# Side-chain requirements of a minibinder against nucleoid-associated protein CFH15_00044

A surface that mixes carboxylates, aliphatic side chains and exposed backbone poses a chemical problem for a binder, which must cover nonpolar groups while compensating polar ones for the water they lose. The bacterial nucleoid-associated protein CFH15_00044 presented such a site, formed by an acidic helix and its neighboring loops and strands.

Target sequence: MVNLGNMMKQAQQLQKKIADAQEKLNSIEVEGVSGGGVVKVIATAKGEVKRIVIDESLLKPEDKEIAEDLIVAAVNDARQKGESAAQTEMKSVTGGMPLPPGMKLPF

The starting design was a 67-residue minibinder that engaged the site mainly through its first two helices.

Starting sequence: STLAREVRTILQILLRYARRRKGIAESPRFRKLLGIAFRQIQRLNPRERRELMALHRRVVAAARANP

Predicted structure:
């Protein structure tokens, strides 16, 4: 006979581990880059962009459009790396099981 | 690989600019970025290197075609 109370307790423990892992995502940092590192973006696995570092050579008026495109590319690179880091963290917590319905990664 | 994706992204940006802007081959920024991409290509595995060298050549050709 399955003990319903024990199953509910196990489910609550898993939900807590998931919530703790999601909070931990904000402390996991990734680095997006573009142009071989002329733009670098530091972001968290939760999706927060923390810092942008731009090579000084891009800070001329004539390079405005290229600089903007490189920034977008670096932000998107950081976003993709953050999603991968978040997925890895959640996979280690859930034992490879999919996230419960209604629970989303920060992206 | 992650490096290949990064190189593809910058080459696609440079290709767009080479097609849209006359004289982009004279831009110091364009030349610097193209050079960085070329050096990064040399560090890729042989399959990725062949693919991305082909894209690099397309960027150069487009820049030369739009003086």
């Amino acid at each position: 006979m399955v003990n319903l109370g024990n199953m509910m307790k196990q489910a609550q423990q898993l939900q807590k581990k998931i919530a703790d892992a999601q909070e931990k995502l904000n402390s996991i940092e990734v680095e997006g880059v573009s142009g071989g590192g002329v733009v670098k973006v530091i972001a968290t696995a939760k999706g927060e962009v923390k810092r942008i570092v731009i090579d000084e050579s891009l800070l001329k008026p004539e390079d405005k459009e290229i600089a903007e495109d490189l920034i977008v590319a670096a932000v998107n690179d950081a976003r993709q790396k953050g999603e991968s880091a978040a997925q890895t963290e959640m996979k280690s917590v859930t034992g490879g099981m999919p996230l419960p319905p209604g629970m989303k990664l920060p992206f | 690989s992650t490096l290949a994706r990064e190189v593809r992204t910058i080459l696609q940006i440079l290709l767009r600019y080479a097609r849209r802007r006359k004289g982009i081959a004279e831009s110091p920024r364009f030349r610097k970025l193209l050079g960085i991409a070329f050096r990064q290509i040399q560090r890729l595995n042989p399959r990725e290197r062949r693919e991305l060298m082909a894209l690099h050549r397309r960027v150069v050709a487009a820049a030369r075609a739009n003086p």

All structures and outcomes below were computed, not measured, and real binding may differ. Each candidate was made from and compared with the working design, meaning the best sequence up to that point.

## Helix 1 against the acidic helix

With Ile13Trp in place, predicted binding was far weaker than for the starting design. Ile13, in binder helix 1, had rested against target Asp69, whereas the tryptophan candidate could not be placed reliably on the target. The indole was probably too large for the space between the helices.

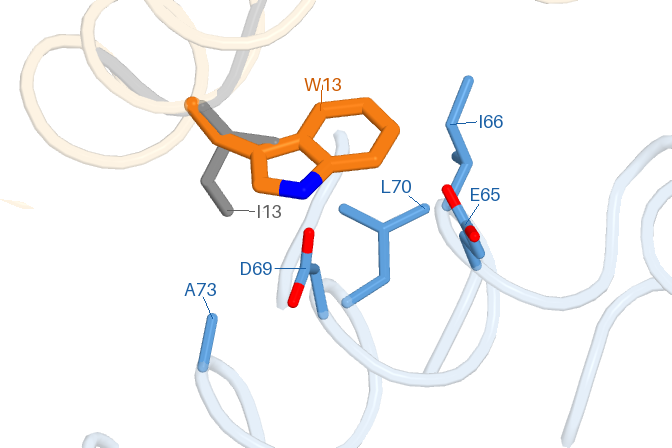
Ile13Trp laid onto the earlier design's pose, with the old side chain in gray, the new one in orange and target Glu65, Ile66, Asp69, Leu70 and Ala73 in blue. Dashes in these pictures mark polar contacts in a single prediction; the text counts only contacts that most of the models share.

The Ile13Lys candidate showed a large loss of predicted affinity. Although lysine could in principle have paired with target Asp69, no dependable binding mode emerged. Together with the tryptophan result, this suggested a need for a compact nonpolar side chain, and Ile13 was retained.

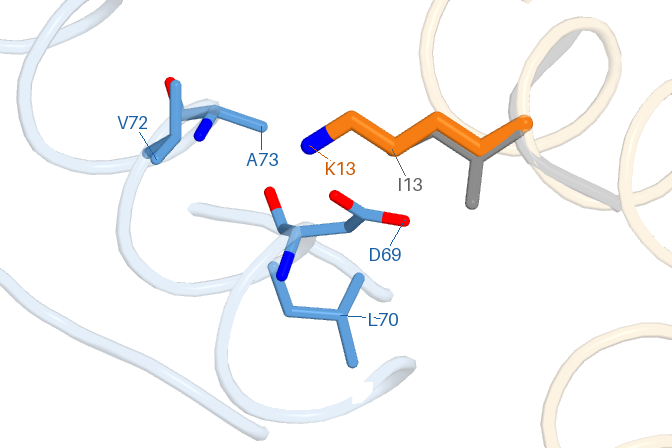
Ile13Lys laid onto the earlier design's pose, near target Asp69, Leu70, Val72 and Ala73.

Modelled binding after Tyr17His was better than that of the starting design. One turn further along helix 1, Tyr17 had lain against target Glu65, Ile66 and Asp69, hydrogen bonding to Asp69 and the Glu65 backbone. Histidine kept the bond to Asp69 and the packing against Glu65 and Ile66. Binder Ile13 now also reached target Leu70, and binder Arg21 bonded to the backbone of target Glu62. The smaller ring may have let the helix settle more closely. This candidate became the working design.

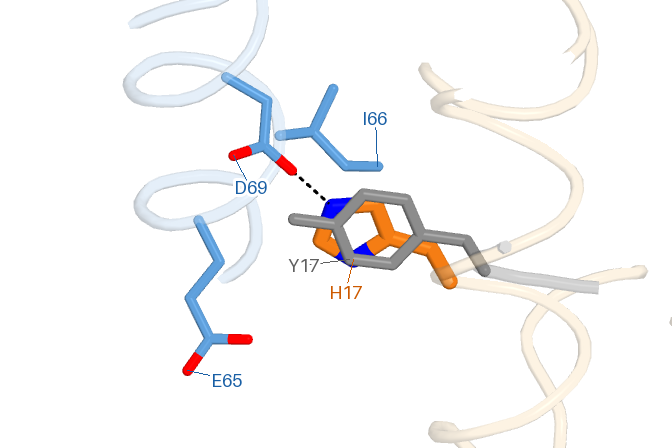
Tyr17His beside target Glu65, Ile66 and Asp69.

In the presence of His17Met, computed binding appeared greatly diminished, and no trustworthy complex was obtained. Methionine offers neither a flat ring nor a side-chain donor for target Asp69. Tyrosine and histidine had both supplied these features, so the loss of either could have been responsible. His17 was kept.

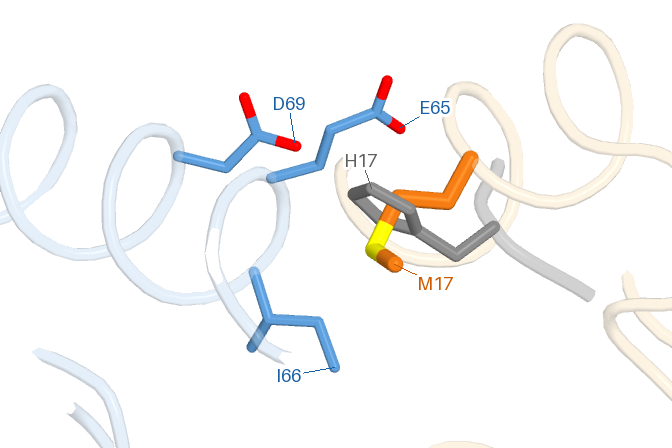
His17Met with target Glu65, Ile66 and Asp69.

## The nonpolar patch and the amino-terminal edge

With Leu33Glu in place, binding was predicted to be far weaker than for the working design. Leu33, in binder helix 2, had nestled against target Gly35 and Leu70, but glutamate only grazed these residues and Val38. The binder shifted, and its Ile10, Ile13 and Arg21 lost their respective contacts with target Gly35, Leu70 and Glu62. The cost of stripping water from a carboxylate on a nonpolar patch was a likely cause.

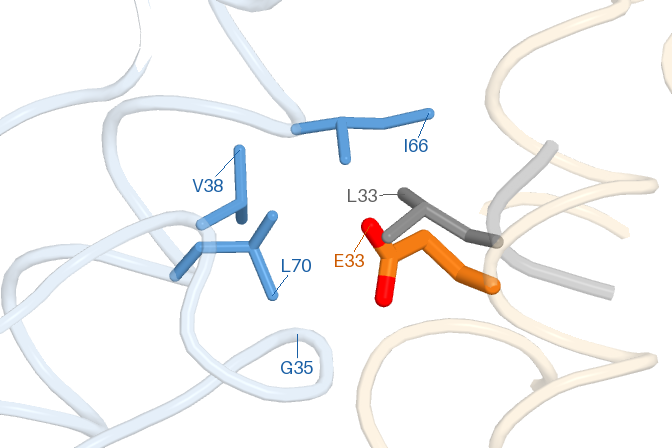
Leu33Glu facing target Gly35, Val38, Ile66 and Leu70.

The Glu6Gln candidate showed roughly unchanged predicted affinity. Near the start of helix 1, Glu6 had sat close to the like charge of target Asp77. Glutamine replaced that apparent repulsion with a hydrogen bond, and binder Arg5 gained packing against target Gln80. These seemingly favorable contacts did not account for the neutral outcome, and the mutation was not carried forward.

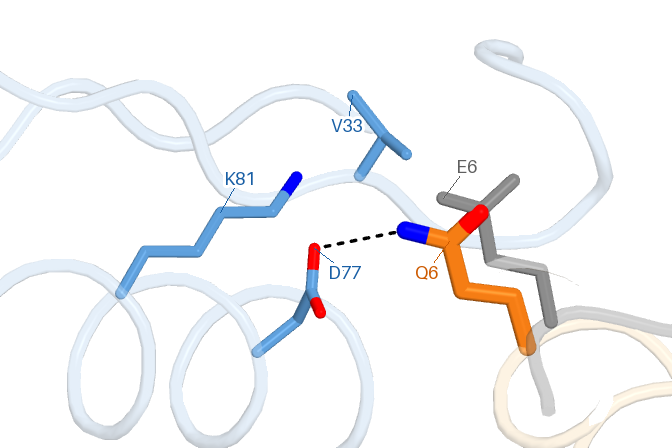
Glu6Gln near target Val33, Asp77 and Lys81.

Predicted binding after Ile36Lys was worse than that of the working design. Ile36 of helix 2 had made only glancing contact with target Gly35, Gly36 and Val38. In the candidate, both the lysine and binder Leu33 leaned on Val38, while binder Ile13 lost target Leu70. That loss, or the placement of a charge beside valine, may have outweighed the added packing. Ile36 stayed.

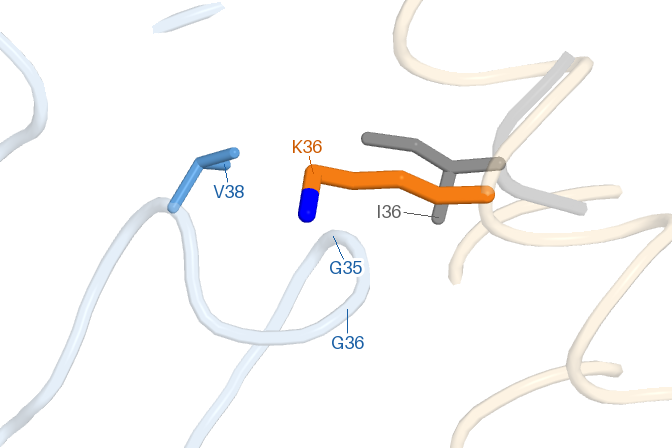
Ile36Lys alongside target Gly35, Gly36 and Val38.

In the presence of Leu33Lys, modelled binding appeared sharply diminished. Where leucine had covered target Gly35 and Leu70, lysine yielded no reliable arrangement of the two chains. Since both signs of charge had now fared badly at this position, the difficulty was probably burial of charge itself.

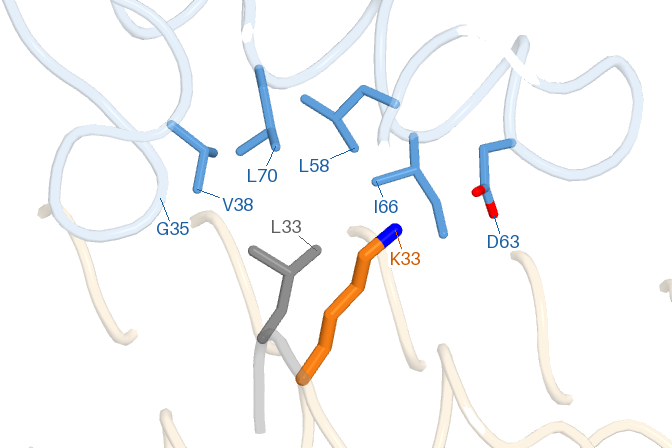
Leu33Lys among target Gly35, Val38, Leu58, Asp63, Ile66 and Leu70.

With Leu33Phe in place, predicted binding was weaker than for the working design, though the penalty was smaller than for the charged residues. Phenylalanine kept leucine's partners and extended to target Val38, Leu58 and Ile66, but binder Arg29 ceased to pack against target Ser57. The ring may have suited the patch chemically while crowding its neighbors. Broader contact did not mean a better design, and Leu33 remained.

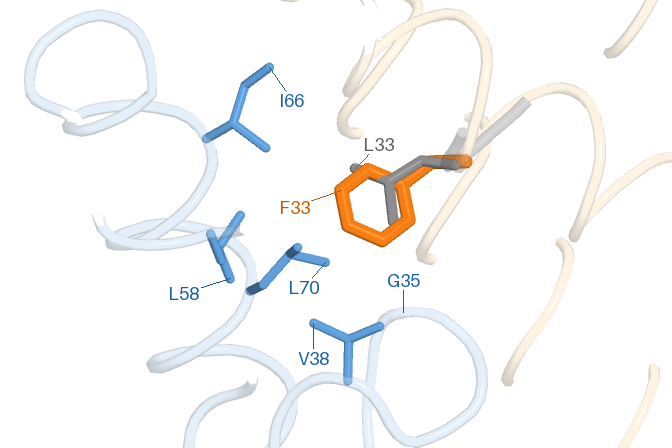
Leu33Phe with target Gly35, Val38, Leu58, Ile66 and Leu70.

The Arg5Val candidate was about level with the working design in predicted affinity. Arg5 of helix 1 had formed a salt bridge with target Asp77 and a hydrogen bond with Gln80, whereas valine made no persistent contact. These polar pairs at the edge of the site may have gained little over interactions with water. The mutation was not adopted.

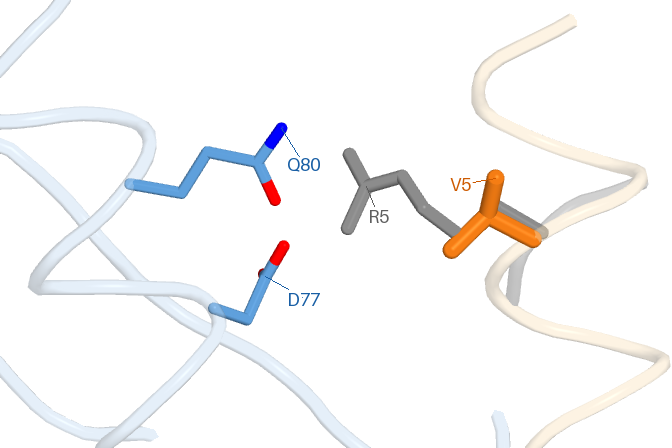
Arg5Val opposite target Asp77 and Gln80.

## Helix 2 against the Asp55 to Asp63 segment of the target

Computed binding after Arg29Asp was far worse than that of the working design. Binder Arg29 had stretched across target Ser57, Leu58 and Asp63, donating a hydrogen bond to the Ser57 backbone and forming a salt bridge with Asp63, despite the nearby positive charge of Lys60. Aspartate still touched Leu58 and Asp63 but made neither polar interaction, and the binder moved. Replacing an ion pair with two adjacent carboxylates plausibly contributed, and the mutation was discarded.

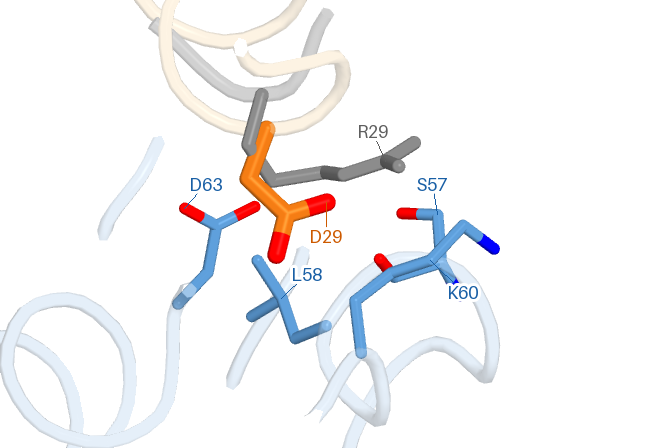
Arg29Asp beside target Ser57, Leu58, Lys60 and Asp63.

In the presence of Lys32Gln, predicted binding appeared enhanced. Binder Lys32 had made a salt bridge with target Asp55 and a hydrogen bond with Ser57, while glutamine merely brushed target Val38 and Ser57. The contacts did not explain the gain, although a neutral amide may have been cheaper to desolvate near the nonpolar patch. Lys32Gln joined Tyr17His in the working design.

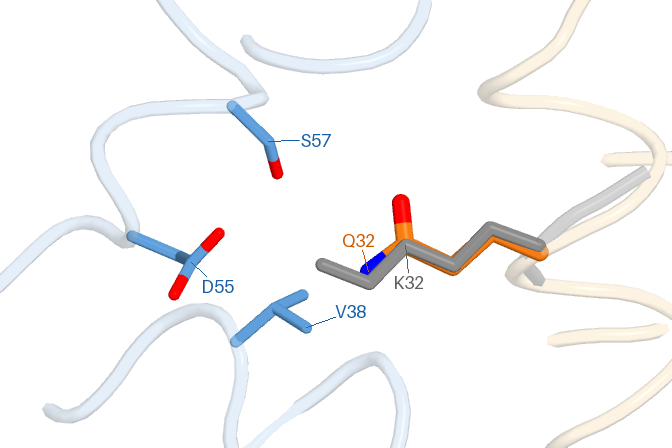
Lys32Gln near target Val38, Asp55 and Ser57.

With Arg29Glu in place, binding was expected to be far weaker than for the updated working design. Glutamate preserved packing against target Ser57, Leu58 and Asp63 and paired with Lys60, while binder Arg21 gained contact with target Glu62 and a salt bridge to Asp63. These additions apparently could not offset the loss of the polar bonds made by Arg29 and the placement of a negative charge beside Asp63.

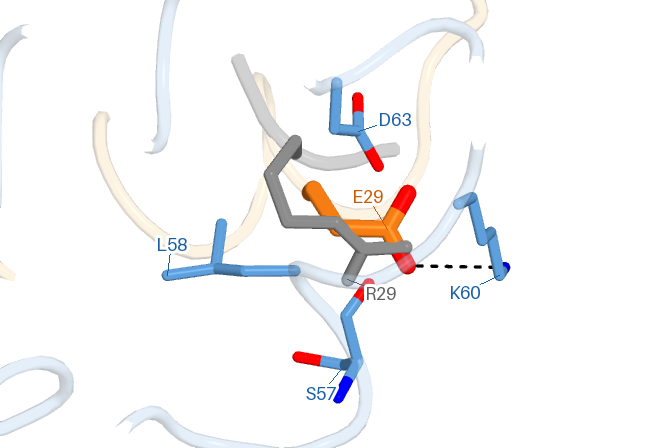
Arg29Glu with target Ser57, Leu58, Lys60 and Asp63.

The Arg29Gln candidate showed a large loss of predicted affinity. Glutamine touched target Ser57 and Asp63 and hydrogen bonded to Ser57, but lacked the salt bridge and the contact with Leu58. Because a neutral residue also fared poorly, repulsion alone could not explain the results at this position. The reach, positive charge and backbone bond of arginine probably acted together, and Arg29 was retained.

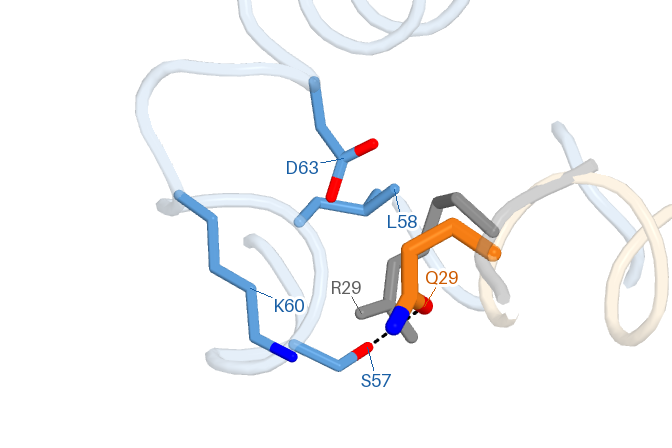
Arg29Gln facing target Ser57, Leu58, Lys60 and Asp63.

## Helix 1 at the acidic rim and the glycine loop

Modelled binding after Arg20Asn was on par with that of the working design. Arg20, at the far end of helix 1, had formed a salt bridge with target Glu65, and asparagine found no lasting partner. As at binder position 5, a peripheral ion pair seemed to contribute little. The working design was left unchanged.

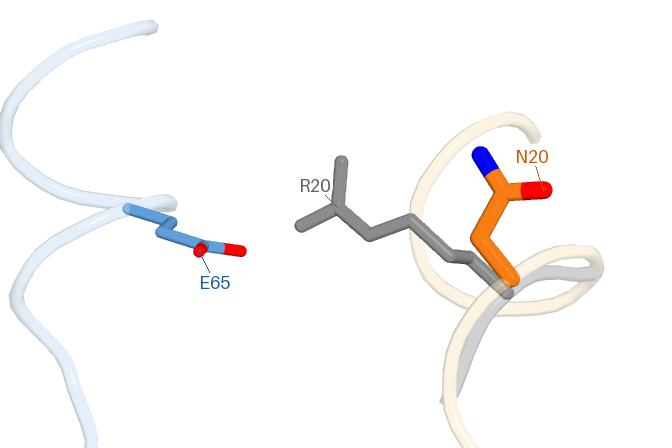
Arg20Asn opposite target Glu65.

In the presence of Ile10Asp, computed binding appeared enhanced. Ile10 of helix 1 had rested on target Gly35, whereas aspartate lay against Ser34 and hydrogen bonded to the Gly35 backbone. Binder Arg5 and Glu6 gained packing against target Gln80 and Val33, respectively, while binder Arg20 lost its bridge to Glu65 and binder Leu33 lost contact with Gly35. Glycine leaves its backbone accessible, which may explain why a short hydrogen-bond acceptor suited this loop despite the acidity of the wider site. The mutation was carried forward.

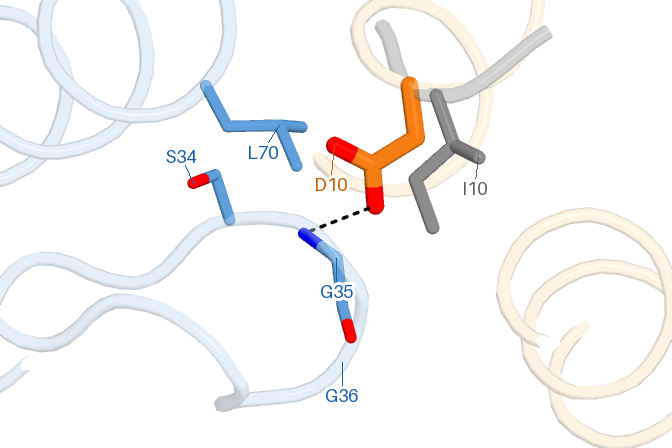
Ile10Asp beside target Ser34, Gly35, Gly36 and Leu70.

With Asp10Lys in place, predicted binding was far weaker than for the working design, and the binder's position on the target became uncertain. The lysine side chain could not accept the hydrogen bond from target Gly35. Isoleucine had been accommodated without that bond, however, so the length or positive charge of lysine probably imposed a further penalty. Asp10 was kept.

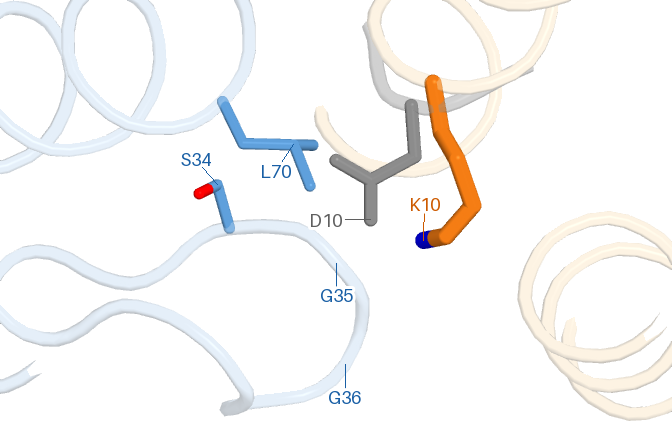
Asp10Lys with target Ser34, Gly35, Gly36 and Leu70.

## The interface as a whole

The best design overall was Ile10Asp/Tyr17His/Lys32Gln. It was predicted to bind far better than the starting design, and its interface was modelled with confidence.

Final sequence: STLAREVRTDLQILLRHARRRKGIAESPRFRQLLGIAFRQIQRLNPRERRELMALHRRVVAAARANP

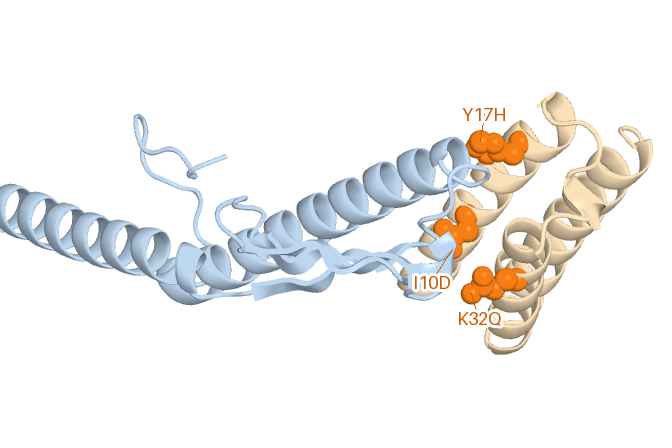
The final complex, with the target in pale blue, the binder in pale orange and the side chains of Ile10Asp/Tyr17His/Lys32Gln as orange spheres.

The predictions favored an interface carried by binder positions 10, 13, 17, 29 and 33. Medium-sized aliphatic residues, Ile13 and Leu33, were preferred over target Leu70. Around them, the favored polar groups each had a specific partner on the target: a short acceptor at position 10 for the Gly35 backbone, a small hydrogen-bonding ring at 17 for Asp69, and arginine at 29 for Asp63 and the Ser57 backbone. Binder positions 5, 6 and 20 each tolerated the neutral replacement tried, so a visible salt bridge or like-charge pair was not by itself a sign of importance.

The predictions disfavored charge or aromatic bulk at binder positions 13 and 33, methionine at 17, and acidic residues or glutamine at 29. They also argued against adding positive charge simply because the site was acidic, since lysine was the poorer choice at positions 10, 13, 32, 33 and 36. Near the nonpolar patch, they favored uncharged side chains, with glutamine at 32 and isoleucine at 36.